Scientist: A methionine near the end of a helix stands out at this site, on a histidine kinase/response regulator hybrid protein from Xanthomonas oryzae. The binder is an antibody Fv, numbered sequentially along each chain.

The target is MAPIVQVVLACFAQESSMRKRLDDVQQALQNRKQIDRAKGLLMEKRGLSEADAYAALRQQAMKQGVKLAEVARRIVAMADLLG

The starting design is VH: QVQLVQSGAEVKKPGSSVKVSCKASGYTFTEYVIHWVRQAPGQGLEWIGYIYPENGNTEYNQKFKDKATITADESTNTAYMELSSLRSEDTAVYYCARDLGKADYWGQGTLVTVSS VL: DIQMTQSPSTLSASVGDRVTITCSASSSVYYLHWYQQKPGKAPKLLIYTTDFLASGVPARFSGSGSGTEFTLTISSLQPDDFATYYCHQEDGPQSTFGQGTKVEVK

Computed backbone of the complex, before any changes:
Amino acid sequence: MAPIVQVVLACFAQESSMRKRLDDVQQALQNRKQIDRAKGLLMEKRGLSEADAYAALRQQAMKQGVKLAEVARRIVAMADLLG
Amino acid sequence: QVQLVQSGAEVKKPGSSVKVSCKASGYTFTEYVIHWVRQAPGQGLEWIGYIYPENGNTEYNQKFKDKATITADESTNTAYMELSSLRSEDTAVYYCARDLGKADYWGQGTLVTVSS
Amino acid sequence: DIQMTQSPSTLSASVGDRVTITCSASSSVYYLHWYQQKPGKAPKLLIYTTDFLASGVPARFSGSGSGTEFTLTISSLQPDDFATYYCHQEDGPQSTFGQGTKVEVK
Repeated sequence: MAPIVQVVLACFAQESSMRKRLDDVQQALQNRKQIDRAKGLLMEKRGLSEADAYAALRQQAMKQGVKLAEVARRIVAMADLLG
Repeated sequence: QVQLVQSGAEVKKPGSSVKVSCKASGYTFTEYVIHWVRQAPGQGLEWIGYIYPENGNTEYNQKFKDKATITADESTNTAYMELSSLRSEDTAVYYCARDLGKADYWGQGTLVTVSS
Repeated sequence: DIQMTQSPSTLSASVGDRVTITCSASSSVYYLHWYQQKPGKAPKLLIYTTDFLASGVPARFSGSGSGTEFTLTISSLQPDDFATYYCHQEDGPQSTFGQGTKVEVK
């Protein structure tokens, strides 16, 4: 009983770890998409170069104490609201 | 034009504290974060944290959360970093820097030596 | 938190050599910066936002990469380039340096 139970528990732990890695990759992809969208909005709406648009996002993230993707998400949401 | 001038070297005993200053000039102090970075002898750079002076918002490397306290004084355009409960492992050069990752504005470094 | 690992840790090279330093991140980073540091001096920004040269940096320096793998290249090493190089990332409020790569005389 004990050896079989330990094998089963190890398999569950490995599957859980793999699901977490998949979720992390999916979140990173979504974050990159949002950063790209926000950067594009800043370049279009404010006439910034790519580097300056990224720098603006970076400064806002530090000002607000949040991750870069969260600033990007807020910019995209505001742009969608304003039409 | 942009200048960051740090306070002078300090020699401290274990268990004491030290407060390093970083006086900024040549720009609007409240508009940019100030980072603190340390470098122990013969070692690499370690990011400690930053402050955004306009609203006092801070962020810390988890390693330094109980060691360092970063503050700013808008009236004197000066950022401070206080290190508490000093140990010999805290011996390092401590730098302040503006805008890590865009512009190259660093203080000259402050050597803090902790010895008995 | 994102860990940054530089390779190699130490590199011996001669003037004129093409030098390549890599930086690997534990998870995707959007942009990466490179710093040069000489003994007794503050670090100096070389490359910002992966591949833009900082002001006053010679054209022999270049950066590239995306995702988790980034590269600093010196096309023809000069005597002034013997130094320690650090990659640096930030993804919002957190910031991480690599452990450094020392480029020394062969």

Colleague: That methionine is M62, and heavy V33, H35 and Y50 gather around it. Residues marked heavy or light are the antibody's, and the rest are the target's. All structures and binding effects here are computed, and none has been checked by experiment.

Scientist: Light E90 lies against R58 and M62 and forms a salt bridge with R58. What does light E90D do?

Colleague: Predicted affinity is about unchanged, so the starting design remains the current lead. The shorter acid loses the salt bridge and M62, but hydrogen-bonds to Y54 and has a backbone hydrogen bond with R58. These changes may offset each other.

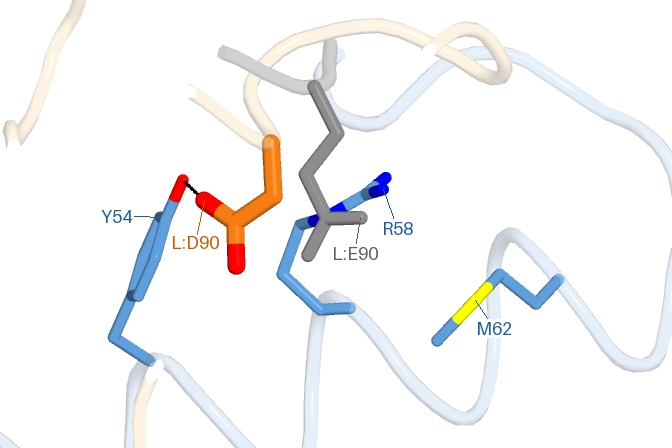
Light E90D with Y54, R58 and M62, showing the old side chain in gray, the new one in orange and target residues in blue. Throughout, dashed lines are the polar contacts of just the one model drawn; only those that persist from model to model count as bonds in the text.

Scientist: Heavy N57 hydrogen-bonds to the K63 backbone, and light P93 rests on the loop of G65, V66 and K67. How about heavy N57F + light P93L?

Colleague: There is little change in predicted affinity, and neither swap is kept. The phenylalanine trades the hydrogen bond for contact with G65, while the leucine covers the same loop residues as proline. Nonpolar contact seems an adequate substitute in this pairing.

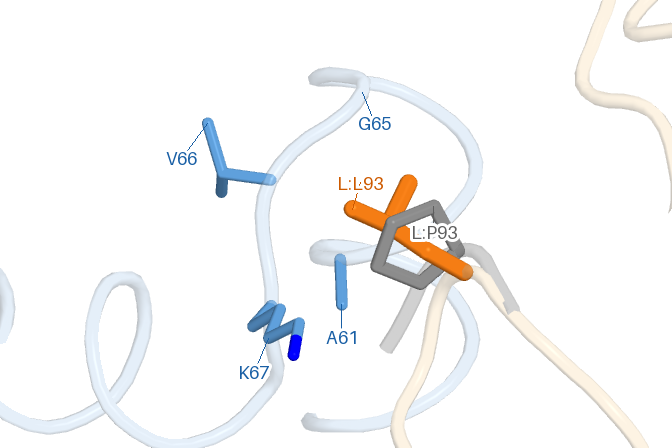
Light P93L beside target A61, G65, V66 and K67.

Scientist: Light Y30 lies against R32, I35 and Y54 and hydrogen-bonds to D36. What happens with light Y30N?

Colleague: Predicted affinity decreases, so the tyrosine stays. Asparagine only grazes R32 and I35, and the D36 bond is gone. It is probably too short to provide either the ring's broad surface or the reach of its hydroxyl.

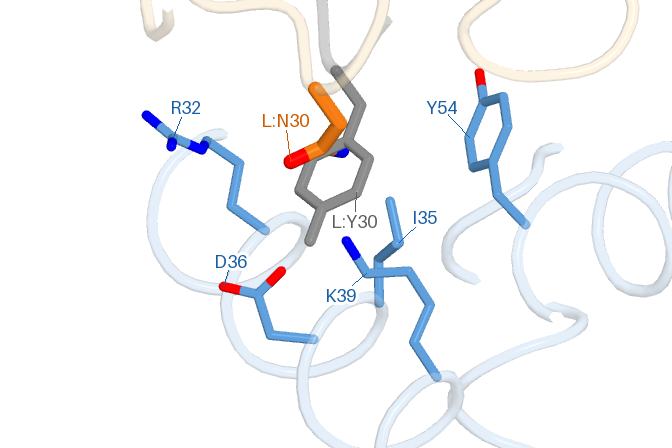
Light Y30N with target R32, I35, D36, K39 and Y54.

Scientist: Heavy Y50 touches M62 and hydrogen-bonds to its backbone. And with heavy Y50P?

Colleague: That variant is dropped because predicted affinity decreases. Proline still touches M62 but cannot donate the hydrogen bond. Heavy H35 also leaves M62, and heavy L100 loses its backbone bond to R58, so the disturbance may extend beyond the swapped residue.

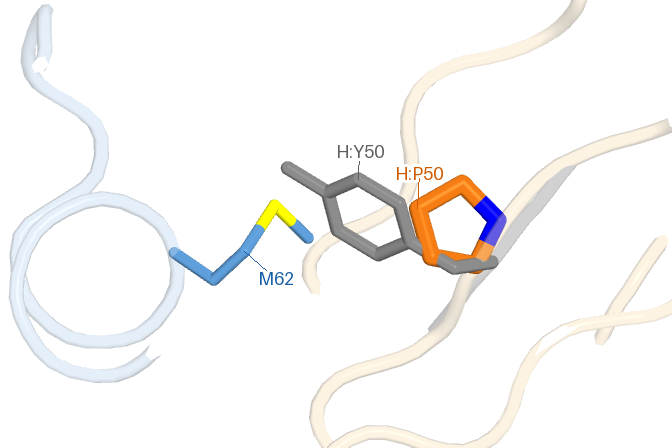
Heavy Y50P at M62, with the old binder laid onto the new pose.

Scientist: Light H33 only brushes Y54. What comes of light H33N?

Colleague: Predicted affinity holds about level, and the current lead stands. The asparagine has no lasting contact, while light T49 slips off Y54 and heavy H35 off M62. These contacts apparently contribute little here.

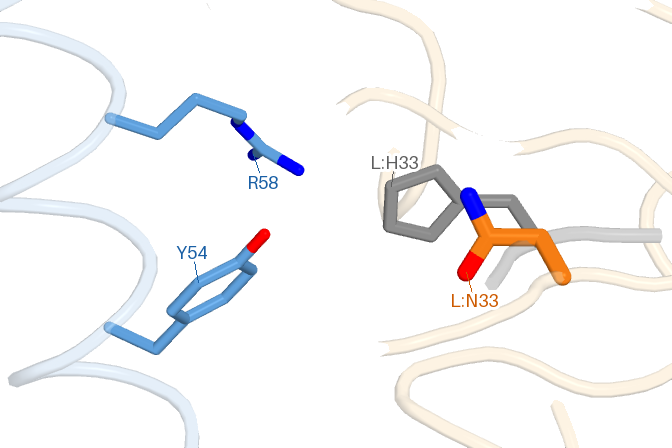
Light H33N near target Y54 and R58.

Scientist: Back to heavy N57 and its bond to the K63 backbone. What does heavy N57D give?

Colleague: A decrease in predicted affinity, so it is set aside. No reliable pose emerges, which leaves the cause uncertain. One possibility is that aspartate, lacking the amide's hydrogen-bond donor, presents a negative charge to backbone carbonyls at the helix end.

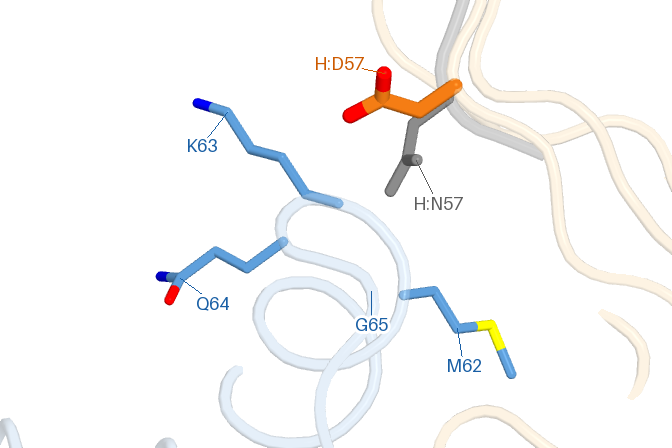
Heavy N57D laid onto the earlier design's pose, with M62, K63, Q64 and G65.

Scientist: Heavy N55 also bonds to the K63 backbone, while light Y31 hydrogen-bonds to K39 and leans on Y54. What about heavy N55K + light Y31D?

Colleague: Predicted affinity hardly moves, and the pair is not adopted. Neither new residue holds a steady contact with the target. The old contacts seem dispensable, though the contact changes alone don't explain why losing them costs so little.

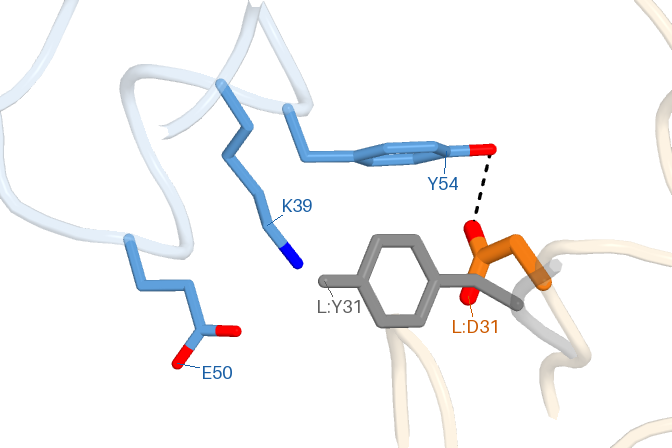
Light Y31D with target K39, E50 and Y54.

Scientist: Suppose that same tyrosine, on K39 and Y54, takes a positive charge with light Y31K?

Colleague: The current lead stays, with predicted affinity much the same. Lysine keeps the Y54 contact and forms a salt bridge with E50, but sits close to the positive K39. Attraction and repulsion may roughly cancel.

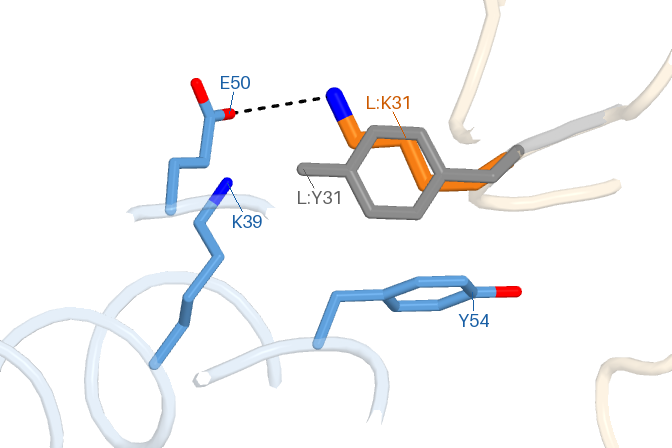
Light Y31K among target K39, E50 and Y54.

Scientist: Heavy Y52 rests against K63. How does heavy Y52L fare?

Colleague: Predicted affinity decreases, and the tyrosine is retained. Leucine still meets K63, but heavy L100 loses its bond to R58 and light P93 loses G65 and V66. The flat ring may support the lysine side chain in a way that helps seat the other loops.

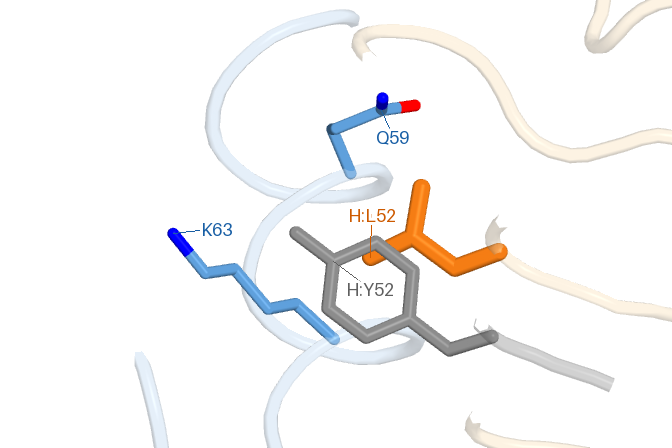
Heavy Y52L beside target Q59 and K63.

Scientist: Take heavy N57 on the K63 backbone and light P93 on the G65 to K67 loop again. What about heavy N57H + light P93Y?

Colleague: With this pair, predicted affinity decreases, so both are discarded. Histidine touches G65 instead of bonding to K63, and tyrosine keeps only K67. New backbone bonds from light V29 to R32 and light G92 to M62 apparently don't compensate. Poorer coverage of the loop could matter, but the two swaps can't be separated.

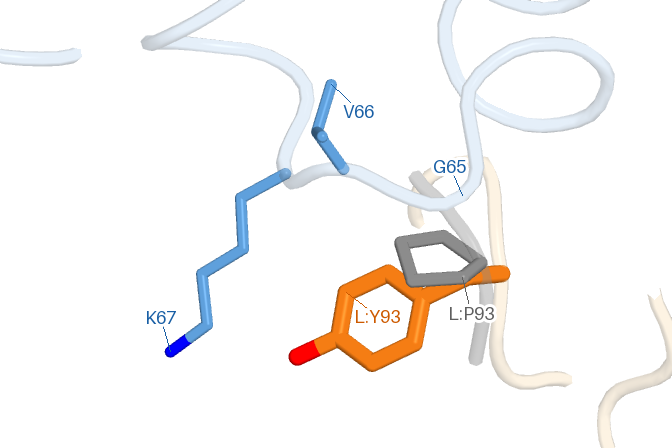
Light P93Y against target G65, V66 and K67.

Scientist: Light Y31 contacts K39 and Y54, whereas light F52 has no steady partner. What does light Y31R + light F52L do?

Colleague: Predicted affinity increases, and this variant becomes the current lead. Arginine lies on Y54 and forms a salt bridge with E50, despite positive R32 and K39 nearby. The leucine just grazes A51. Arginine's flat, charged tip may suit this spot, but lysine made the same bridge without a gain, and neither swap appears alone, so the credit belongs to the pair.

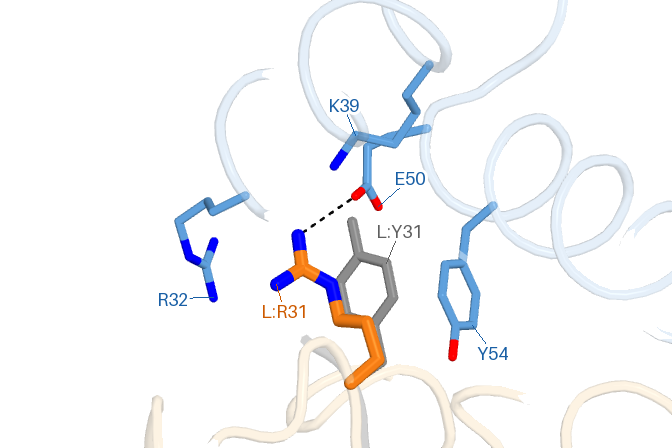
Light Y31R with target R32, K39, E50 and Y54.

Scientist: In this lead, light Y30 touches R32, I35, D36, Y54 and L68 and hydrogen-bonds to D36 and K39. Light T49 touches Y54. What about light Y30F + light T49S?

Colleague: Predicted affinity decreases sharply, and the current lead is kept. Phenylalanine retains only R32 and I35, serine scarcely reaches Y54, and light P93 loses K67. The missing tyrosine hydroxyl is a likely cause, since it supplied the hydrogen bonds, though losing threonine's methyl group may contribute.

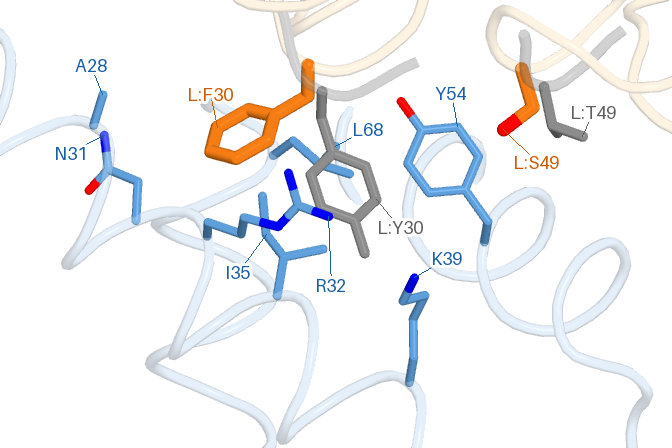
Light Y30F + light T49S with target A28, N31, R32, I35, K39, Y54 and L68.

Scientist: Heavy N57 now makes only faint contact with K63 and Q64. What happens with heavy N57R?

Colleague: An increase in predicted affinity makes this the current lead. Arginine hydrogen-bonds to the K63 backbone and lies along Q64. Elsewhere, light Y48 gains A51 and Y54, while heavy H35 leaves M62. A long, positive donor plausibly suits the exposed carbonyls at a helix end, which also fits the decrease with aspartate.

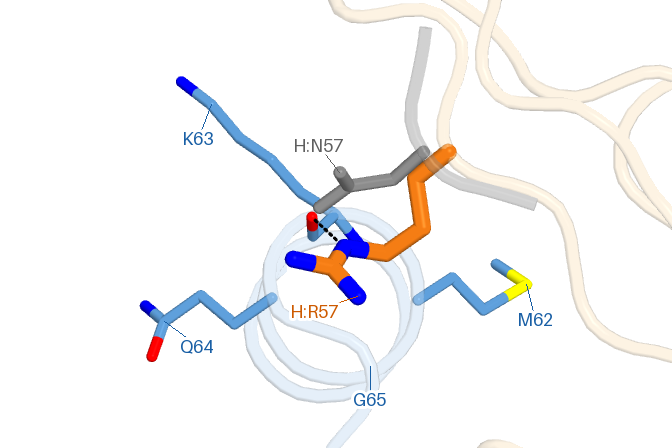
Heavy N57R beside target M62, K63, Q64 and G65.

Scientist: Heavy Y50 holds M62 through packing and a bond to its backbone. Light E90 has a salt bridge, packing and a backbone bond with R58. And heavy Y50E + light E90T?

Colleague: Predicted affinity decreases steeply, so neither is carried forward. The pose is too uncertain to assign contacts. Glutamate would put a charge beside the nonpolar methionine, and threonine cannot form a salt bridge with R58. Either could be responsible, although the earlier aspartate at light 90 lost that bridge at little cost.

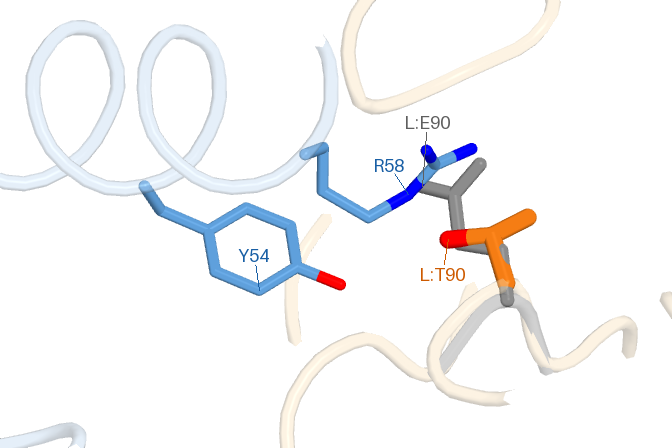
Light E90T laid onto the earlier design's pose, with Y54 and R58.

Scientist: Heavy R57 engages K63 and Q64, and light Y30 spans the patch around I35, bonding to D36 and K39. What does heavy R57S + light Y30L give?

Colleague: A large decrease in predicted affinity, which leaves the current lead in place. There is no trustworthy pose to inspect. Serine presumably lacks arginine's reach, and leucine has neither an aromatic ring nor a hydroxyl, so the variant may loosen both ends of the interface.

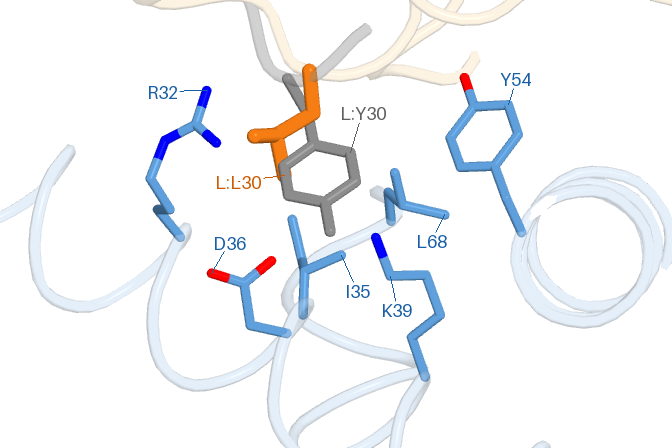
Light Y30L laid onto the earlier design's pose, with R32, I35, D36, K39, Y54 and L68.

Scientist: Heavy V33 sits against M62. What about heavy V33A?

Colleague: Predicted affinity increases, and the variant takes over as the current lead. Alanine still touches M62, and heavy R57 gains a hydrogen bond to the Q64 backbone. The smaller side chain may give the methionine room and let the neighboring loop settle closer.

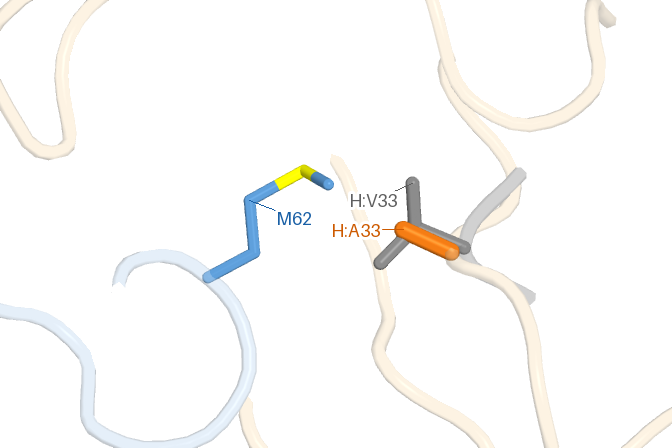
Heavy V33A against target M62.

Scientist: Which design comes out best overall?

Colleague: That one, carrying heavy V33A + heavy N57R + light Y31R + light F52L. Its predicted affinity is far above the starting design's, and its interface is modeled with confidence.

Its sequence is VH: QVQLVQSGAEVKKPGSSVKVSCKASGYTFTEYAIHWVRQAPGQGLEWIGYIYPENGRTEYNQKFKDKATITADESTNTAYMELSSLRSEDTAVYYCARDLGKADYWGQGTLVTVSS VL: DIQMTQSPSTLSASVGDRVTITCSASSSVYRLHWYQQKPGKAPKLLIYTTDLLASGVPARFSGSGSGTEFTLTISSLQPDDFATYYCHQEDGPQSTFGQGTKVEVK

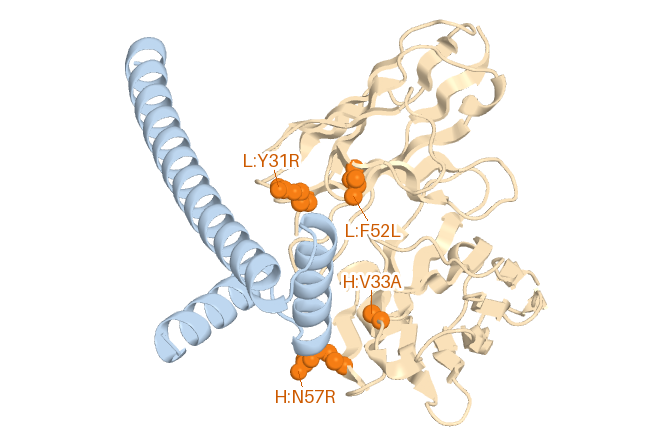
The whole final complex, with the target pale blue, the binder pale orange and side chains that differ from the start as orange spheres.

Scientist: So what does this target want from a binder?

Colleague: The predictions favor tyrosine at light 30, with a ring to cover the I35 patch and a hydroxyl for D36 and K39. Around M62, they favor a small alanine at heavy 33 and a tyrosine at heavy 50 that bonds to the methionine's backbone. Heavy 52 does better with tyrosine than leucine against K63, and heavy 57 does best with arginine reaching the K63 and Q64 backbone.

They also favor arginine at light 31, facing E50 and Y54, though the evidence comes only alongside leucine at light 52. Either acid serves at light 90 near R58. Proline at light 93 covers the G65 to K67 loop, and leucine appears tolerated there.

The changes to avoid are aspartate at heavy 57 and replacements for the tyrosines at light 30, heavy 50 and heavy 52, since every variant that removes one of these has lower predicted affinity.